User: The target is a bacterial HepT-like domain-containing protein: MDKGAFAVLEAELRARAWDISRIGGRIEERLDTFAHSAEGVDSMGYQLHNLYGAFEQLFEEVARFFENQIDEARYHADMIRRMQLEIEGIRPALLAAETASDLDELRRFRHLFRHAYTADLDSDKVADLAAKAVCIQRDFAQDFERFLALLRPE

The starting minibinder is: MPLTPRAEDLLQLAKMRQQAIEEVTREIRAAERSPSATAEELAGLRRDRRFVRKAYRRAMRWFRRLLA

A model of the two together, with the target as the first chain:
Amino acid sequence: MDKGAFAVLEAELRARAWDISRIGGRIEERLDTFAHSAEGVDSMGYQLHNLYGAFEQLFEEVARFFENQIDEARYHADMIRRMQLEIEGIRPALLAAETASDLDELRRFRHLFRHAYTADLDSDKVADLAAKAVCIQRDFAQDFERFLALLRPE
Amino acid sequence: MPLTPRAEDLLQLAKMRQQAIEEVTREIRAAERSPSATAEELAGLRRDRRFVRKAYRRAMRWFRRLLA
């Protein structure tokens, strides 16, 4: 990869990773207190929704950067699946299998949350997912640094 | 003065719900004009809008309570 192209990509992806880290920090900070009220549970649900949105923006940047190097629109895997796959001669895999599996759960929650299920939001399920989100963020940080190291020109 | 983090979340949630209300309202209007839309489809869309309006009012109620 061209050194200048990598520098631009790295700067953009690190900005997206920082957004993920900020939202994850909010979730972790509130983990012990959010469930004391219904508005706290709703607020945590909104932050979990934002967390997946931040991951999605990073994934879209990766896809956009490498899209003109892929010779077909016939590859139709969903975004998490695409980020799990190495594309030979183009880019390494971004996500380890464990990270991808946990992100799929977060994506499913975001889908439910967007469709106005907040009146029935189960606080125990929100708590479980919030705790998992802290682990996802940590695991993703490792995946992300490995991805950049594999792309870095010599 | 800035809003508390929880109040800010609830305000942004309410804005998200308002956008969803606008979207489903456009769908309802399109279905009302369509000769191929069924009464069942239209009733489903109106039910969806009722749910999203309820979710909007809930978020705004929490937001106002945090300001008091």

All structures and binding outcomes here are computed rather than measured.

Say whether P5E+L13V in the binder raises binding.

Model: It doesn't; it lowers predicted binding. In the binder's first helix, L13 rests against target Y46 and F113, while P5 grazes target R30. The mutant cannot be placed reliably on the target. Valine may be too short to reach the aromatic pair, but neither mutation is tested alone. The start remains the parent sequence.

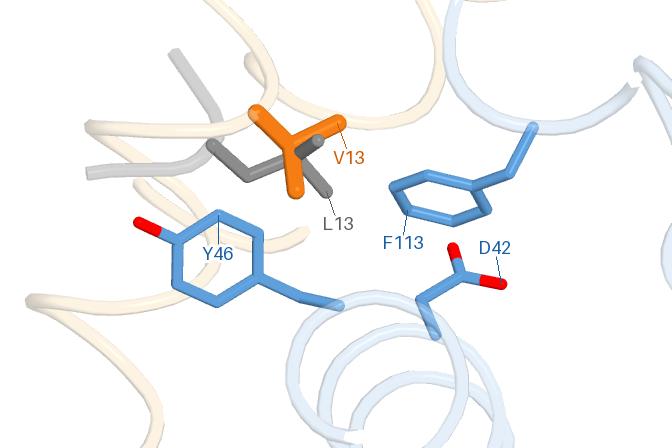
L13V, with the old side chain in gray, the new one in orange, and target D42, Y46 and F113 in blue. Each close-up shows one of several predicted models, with close polar atoms joined by dashes; some don't hold up in repeat predictions, and the text doesn't count them.

User: Does the R6H mutant still hold onto the target as well as before?

Model: Yes, and even better, by prediction. Binder R6 hydrogen-bonds to target S37 and lies against E39 and G40. Histidine instead nestles among target R30, F34, G40 and S43, hydrogen-bonding to S43, and the backbone of binder P5 gains a hydrogen bond to target R30. A compact polar ring seems to suit this spot. R6H joins the parent sequence.

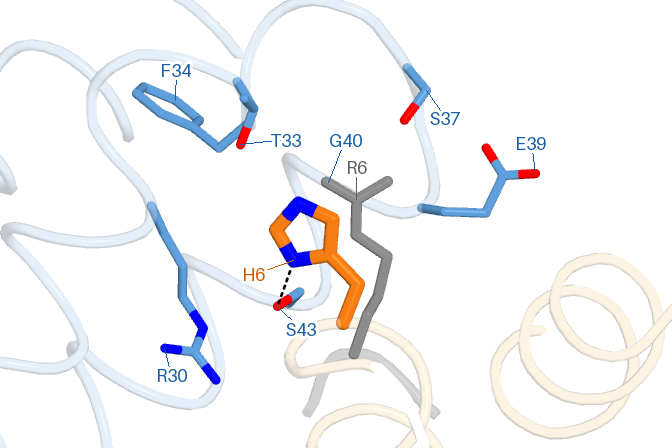
R6H with target R30, F34, S37, E39, G40 and S43.

User: Is D9E harmful or helpful?

Model: Very harmful, the predictions suggest. Binder D9 forms a salt bridge with target R30, hydrogen-bonds to S43 and Q47, and touches Y46. With glutamate, no dependable complex emerges. The charge is the same, so the extra methylene probably pushes the carboxylate out of register with its partners.

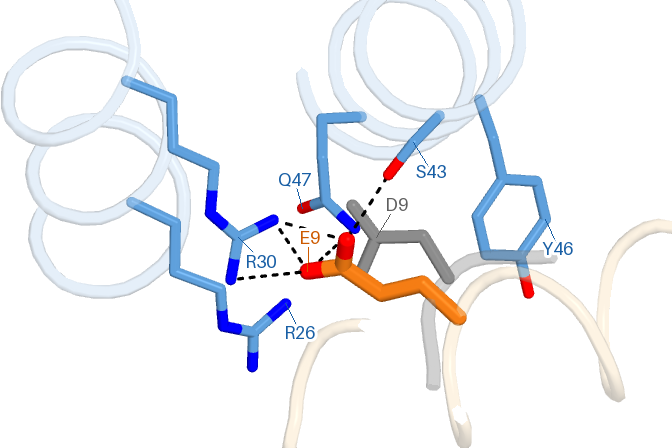
D9E with target R30, S43, Y46 and Q47.

User: Pick the right word for the D9I+R65A mutant's binding: stronger or weaker?

Model: Weaker, by a large predicted margin. Isoleucine cannot reproduce the polar bonds of binder D9, and alanine cannot form the salt bridge between R65, in the binder's second helix, and target E39. Either loss could matter, and the mutant's position on the target is uncertain.

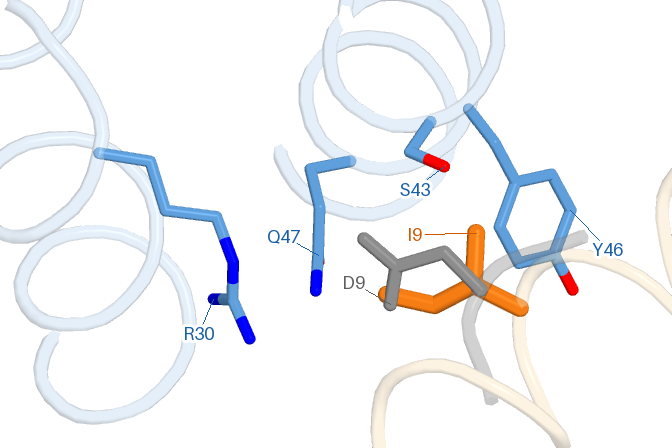
D9I with target R30, S43, Y46 and Q47.

User: Say whether L13F+L66F raises binding.

Model: It doesn't; computed binding falls sharply. Binder L13 meets target Y46 and F113, and binder L66 leans on target E39. The bulkier rings may crowd these sites, but there is no trustworthy structure of the mutant to show which is responsible.

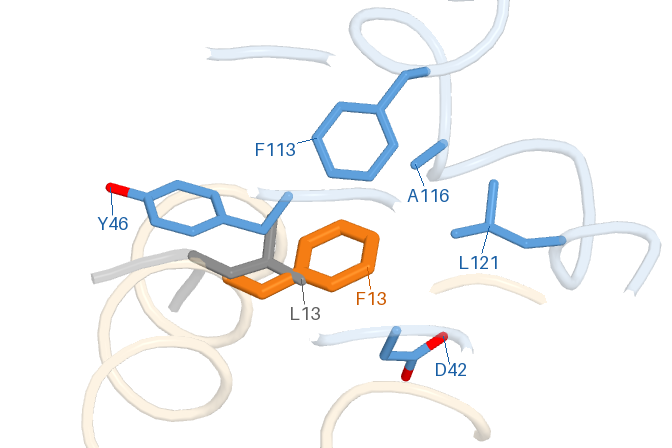
L13F with target D42, Y46, F113, A116 and L121.

User: Does V52Y hold onto the target as well as the parent sequence does?

Model: Yes, and it is predicted to hold better. V52, in the binder's second helix, only just reaches target H115 and A116, whereas tyrosine settles against both. The longer aromatic side chain plausibly fills a gap. V52Y is carried forward alongside R6H.

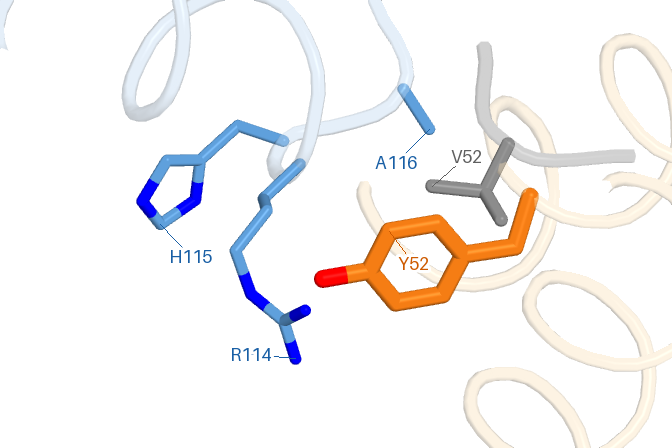
V52Y with target R114, H115 and A116.

User: Is P5W+F51V harmful or helpful?

Model: Markedly harmful, as modelled. Tryptophan lies against target E29 and R30, but the backbone hydrogen bond from binder position 5 to R30 disappears. Valine contacts target A116, which binder F51 only skims. Meanwhile binder H6 loses target R30 and F34, plus a hydrogen bond it makes to T33 in the parent sequence. That disruption may outweigh the new contacts, though it cannot be assigned to either mutation.

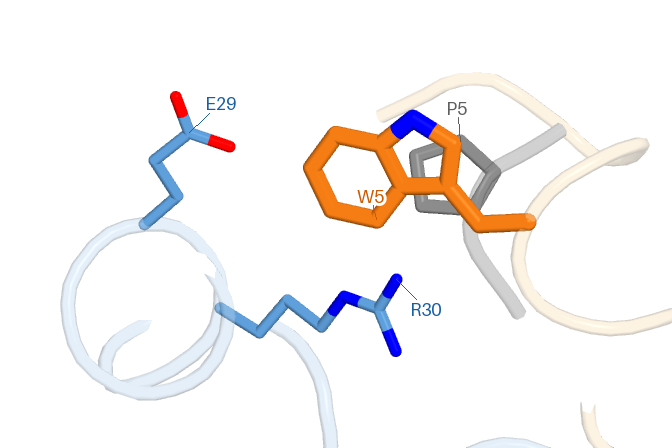
P5W with target E29 and R30.

User: Pick the word for binding with L66Y: stronger or weaker?

Model: Much weaker, in the prediction. Tyrosine touches target E39 just as leucine does, so the local contact explains little. Elsewhere, binder H6 loses target R30, T33 and F34, suggesting that a change at position 66 can alter how the binder sits.

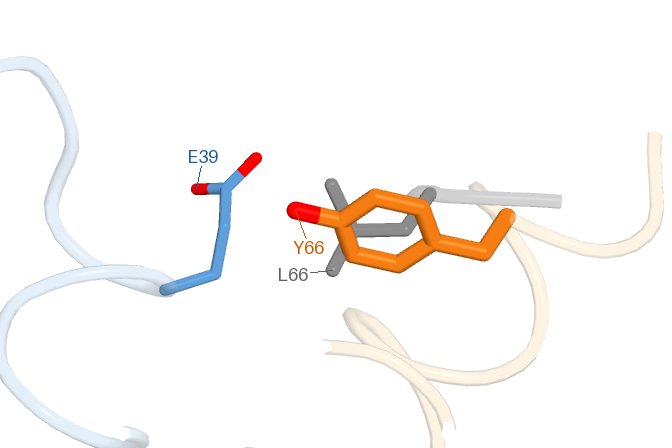
L66Y with target E39.

User: Say whether L13F+A55G raises binding.

Model: It doesn't; it greatly lowers expected binding. No convincing bound arrangement is found. Binder A55 has only a glancing contact with target A116, but glycine can destabilize a helix. Both mutants containing L13F fare badly, which hints that phenylalanine fits poorly against target Y46 and F113, although neither isolates it.

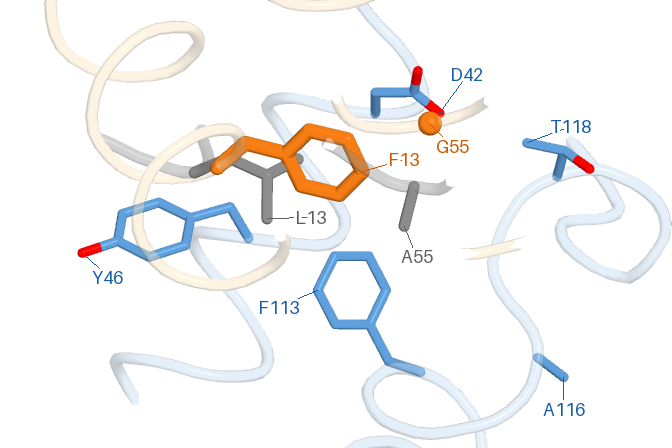
L13F+A55G with target D42, Y46, F113, A116 and T118.

User: Does the Y52W mutant still hold on as well as before?

Model: No, it is predicted to hold far less well. Binder Y52 sits against target H115 and A116, while the tryptophan mutant has no reliable placement. Since tyrosine outranks both the smaller valine and the larger tryptophan, the site may need a particular size and shape.

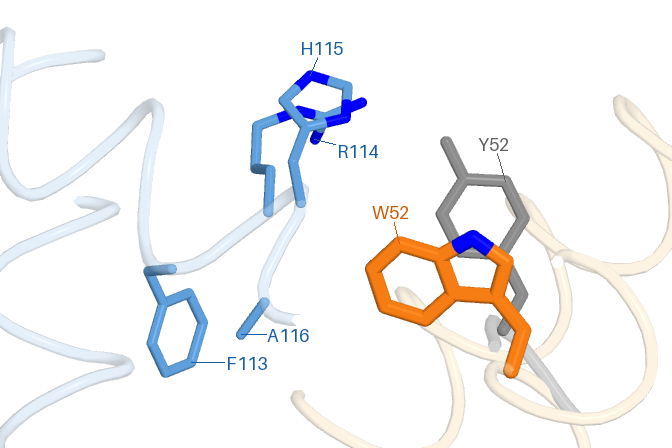
Y52W with target F113, R114, H115 and A116.

User: Is L10Q+Q12G harmful or helpful?

Model: Harmful, going by the prediction. Binder L10 contacts target E39 and D42; glutamine adds a hydrogen bond to E39 but gives up D42. Glycine loses most of binder Q12's contact with target Y46 and may loosen the helix. Binder H6 also trades target R30 and T33 for E39, and binder P5 loses its bond to target R30. The new hydrogen bonds apparently do not repay these combined losses.

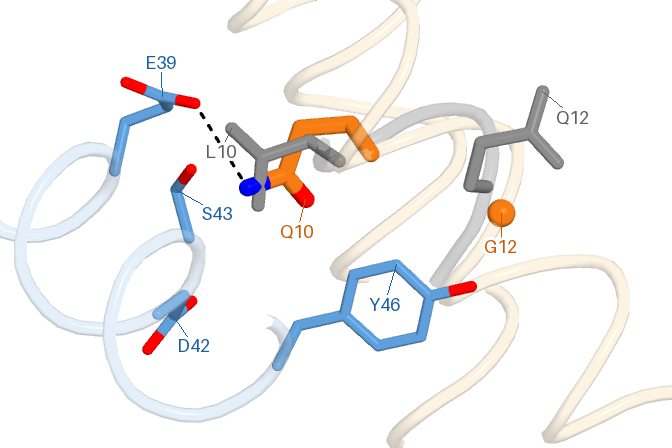
L10Q+Q12G with target E39, D42, S43 and Y46.

User: Which word fits R17Y's binding: stronger or weaker?

Model: Weaker, as computed. Binder R17 hydrogen-bonds to the backbone of target F113 and touches A116, whereas tyrosine rests on target Y117. Binder L13 gains target Y117 and binder F51 gains target R114 and H115, but binder M16 loses target F113 and binder Y52 loses target H115. This rearrangement seems a poor exchange for the contacts arginine supports.

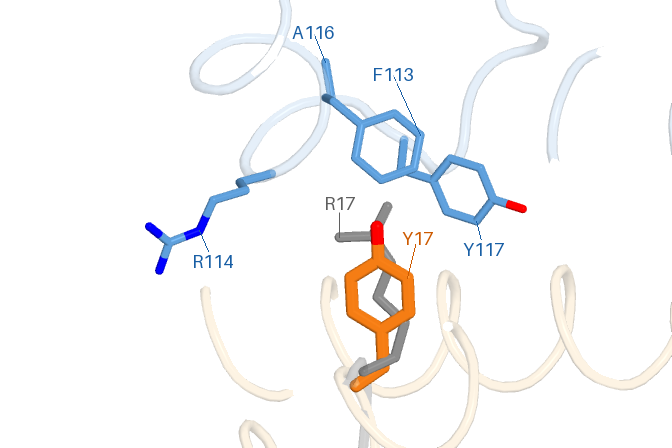
R17Y with target F113, R114, A116 and Y117.

User: Say whether M16Q raises binding.

Model: It doesn't; predicted binding drops steeply. Binder M16 lies against the rings of target H49 and F113, and with glutamine the binding mode is unresolved. The two side chains are similar in length, so the likely problem is a polar amide where a flexible, hydrophobic group fits.

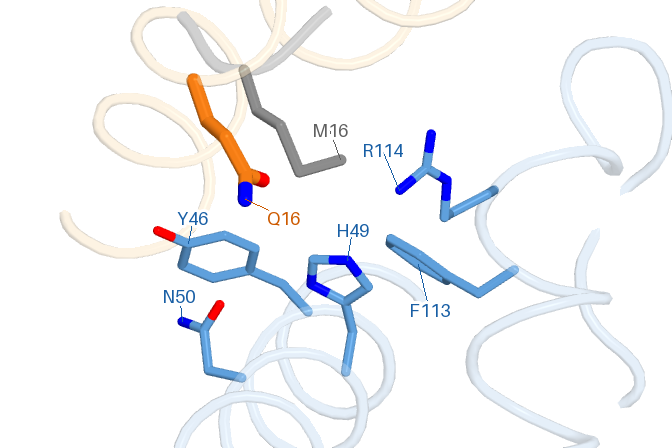
M16Q with target Y46, H49, N50, F113 and R114.

User: Does L66Q keep as good a hold on the target?

Model: No, its modelled hold is much poorer. Glutamine scarcely reaches target E39, and binder H6 again loses target R30, T33 and F34. With tyrosine and glutamine causing the same distant losses, leucine's shape and nonpolar character may help keep the binder seated.

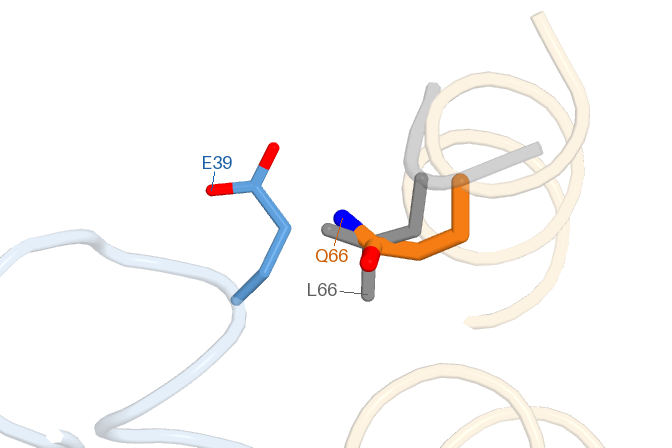
L66Q with target E39.

User: Is R58Y harmful or helpful?

Model: Severely harmful, according to the prediction. In the parent sequence, R58 reaches from the binder's second helix to form salt bridges with target D42 and D120. The mutant yields no credible complex, probably because neutral tyrosine cannot complement that acidic pair.

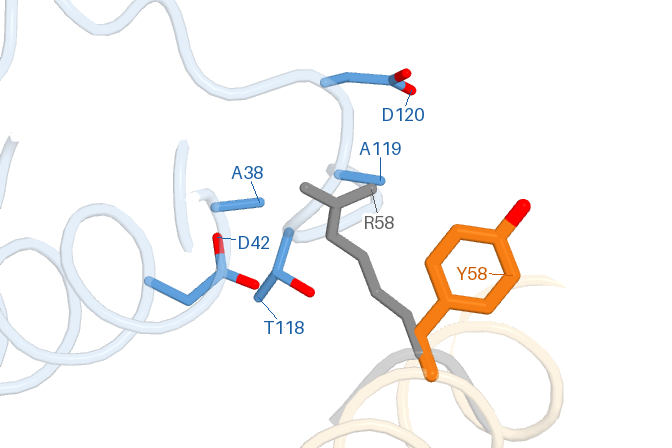
R58Y with target A38, D42, T118 and D120.

User: Pick the word for binding with A20Q+F51Q: stronger or weaker?

Model: Stronger, by prediction. Binder A20 has no consistent target contact, and glutamine there just brushes target R114. Binder position 51 swaps a faint contact with target A116 for one with T118, and binder D9 loses its contact with target Y46. These changes don't explain the gain. Polar, helix-friendly glutamines may suit the interface's rim, but neither can be credited alone. Both enter the parent sequence.

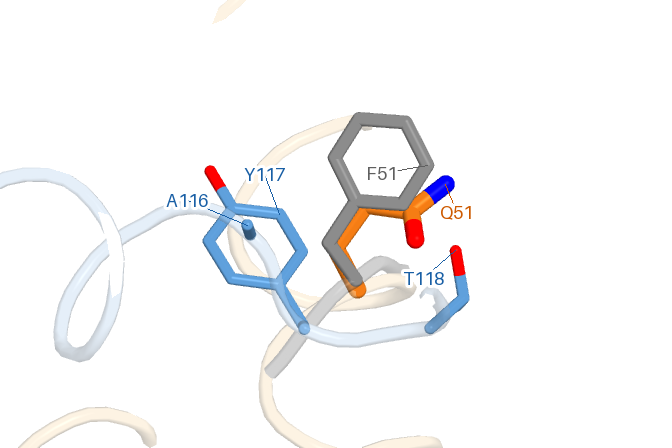
F51Q with target A116, Y117 and T118.

User: Say whether H6Q+R17Y raises binding.

Model: It doesn't; it lowers computed binding. Glutamine keeps only a contact with target S43, losing histidine's hydrogen bonds and its fit against R30, F34 and G40. Binder P5 also loses its bond to target R30. Tyrosine retains the hydrogen bond to target F113's backbone and touches A116, but drops the bond arginine now makes to R114's backbone. New contacts from binder D9 to target Y46 and binder M16 to target R114 appear insufficient to compensate.

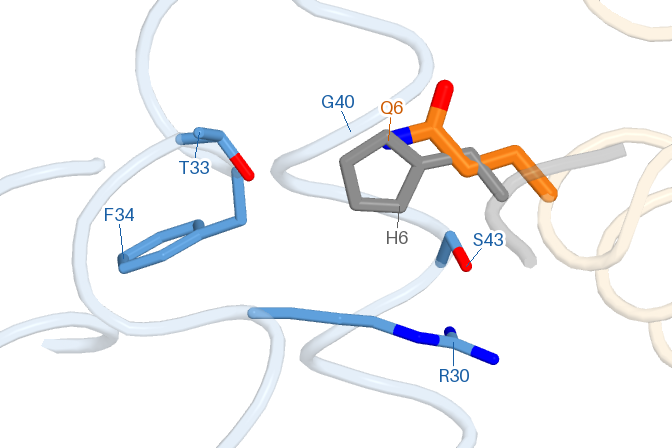
H6Q with target R30, T33, F34, G40 and S43.

User: Does the P5H+D9Q mutant still hold on as well as before?

Model: No, it is expected to hold far less well. Histidine touches target R26 and R30 but lacks binder P5's backbone hydrogen bond. Glutamine lies against target Y46 and Q47 without aspartate's salt bridge or hydrogen bonds. Binder H6 loses target F34, while binder R17 gains target A116. Given the D9E result, losing aspartate is a likely cause, though P5H may contribute.

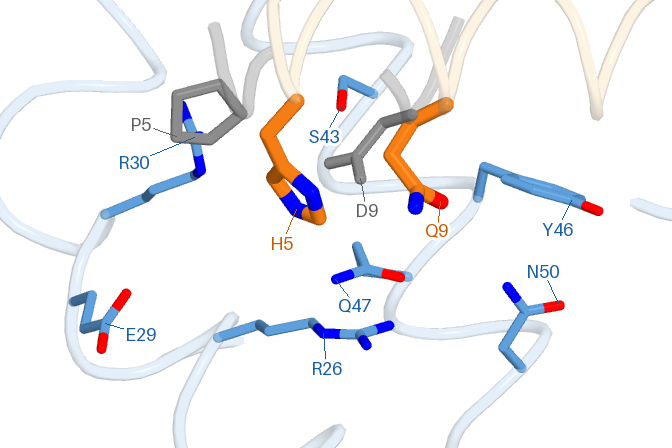
P5H+D9Q with target R26, R30, S43, Y46 and Q47.

User: Which design ranks best overall, and what does this target want from a binder?

Model: The best carries R6H+A20Q+F51Q+V52Y. It ranks far above the start, and its interface is confidently predicted. Its sequence is: MPLTPHAEDLLQLAKMRQQQIEEVTREIRAAERSPSATAEELAGLRRDRRQYRKAYRRAMRWFRRLLA

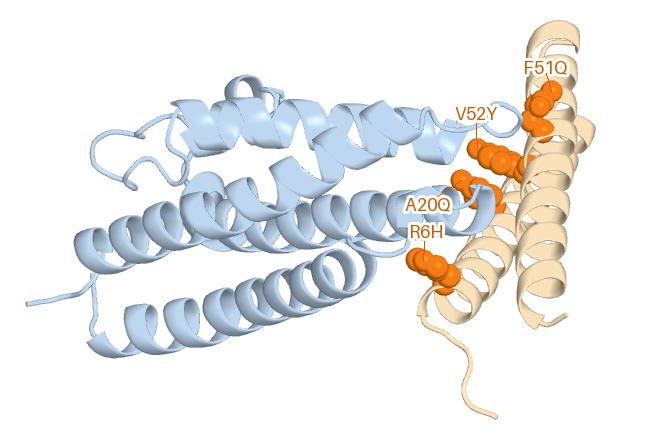
The whole final complex, with the target in pale blue, the binder in pale orange and the side chains that differ from the start as orange spheres.

The predictions favor a first helix with closely fitted polar groups: a short, acidic D9 for target R30, S43 and Q47, and a compact H6 ring for target R30, T33, F34 and S43, beside P5's backbone bond to target R30. Further along, they favor hydrophobic L13 and M16 against target Y46, H49 and F113, and R17 donating hydrogen bonds to the target backbone at F113 and R114. Binder L10 and Q12 add flanking contacts.

On the second helix, they favor positive charge facing the target's acids, with R58 at target D42 and D120. Binder R65, W62 and L66 all meet target E39, and W62 also hydrogen-bonds to target D42. At the binder's rim, tyrosine is preferred at 52, although it is not among the final model's main contacts, and glutamines at 20 and 51 are favored as a pair.

The predictions argue against lengthening or neutralizing binder D9, making M16 polar, putting tyrosine at 17 or 58, replacing L66 or enlarging Y52 to tryptophan. Resizing L13 and introducing glycine into the helices also look unfavorable, though that evidence comes only from paired mutations.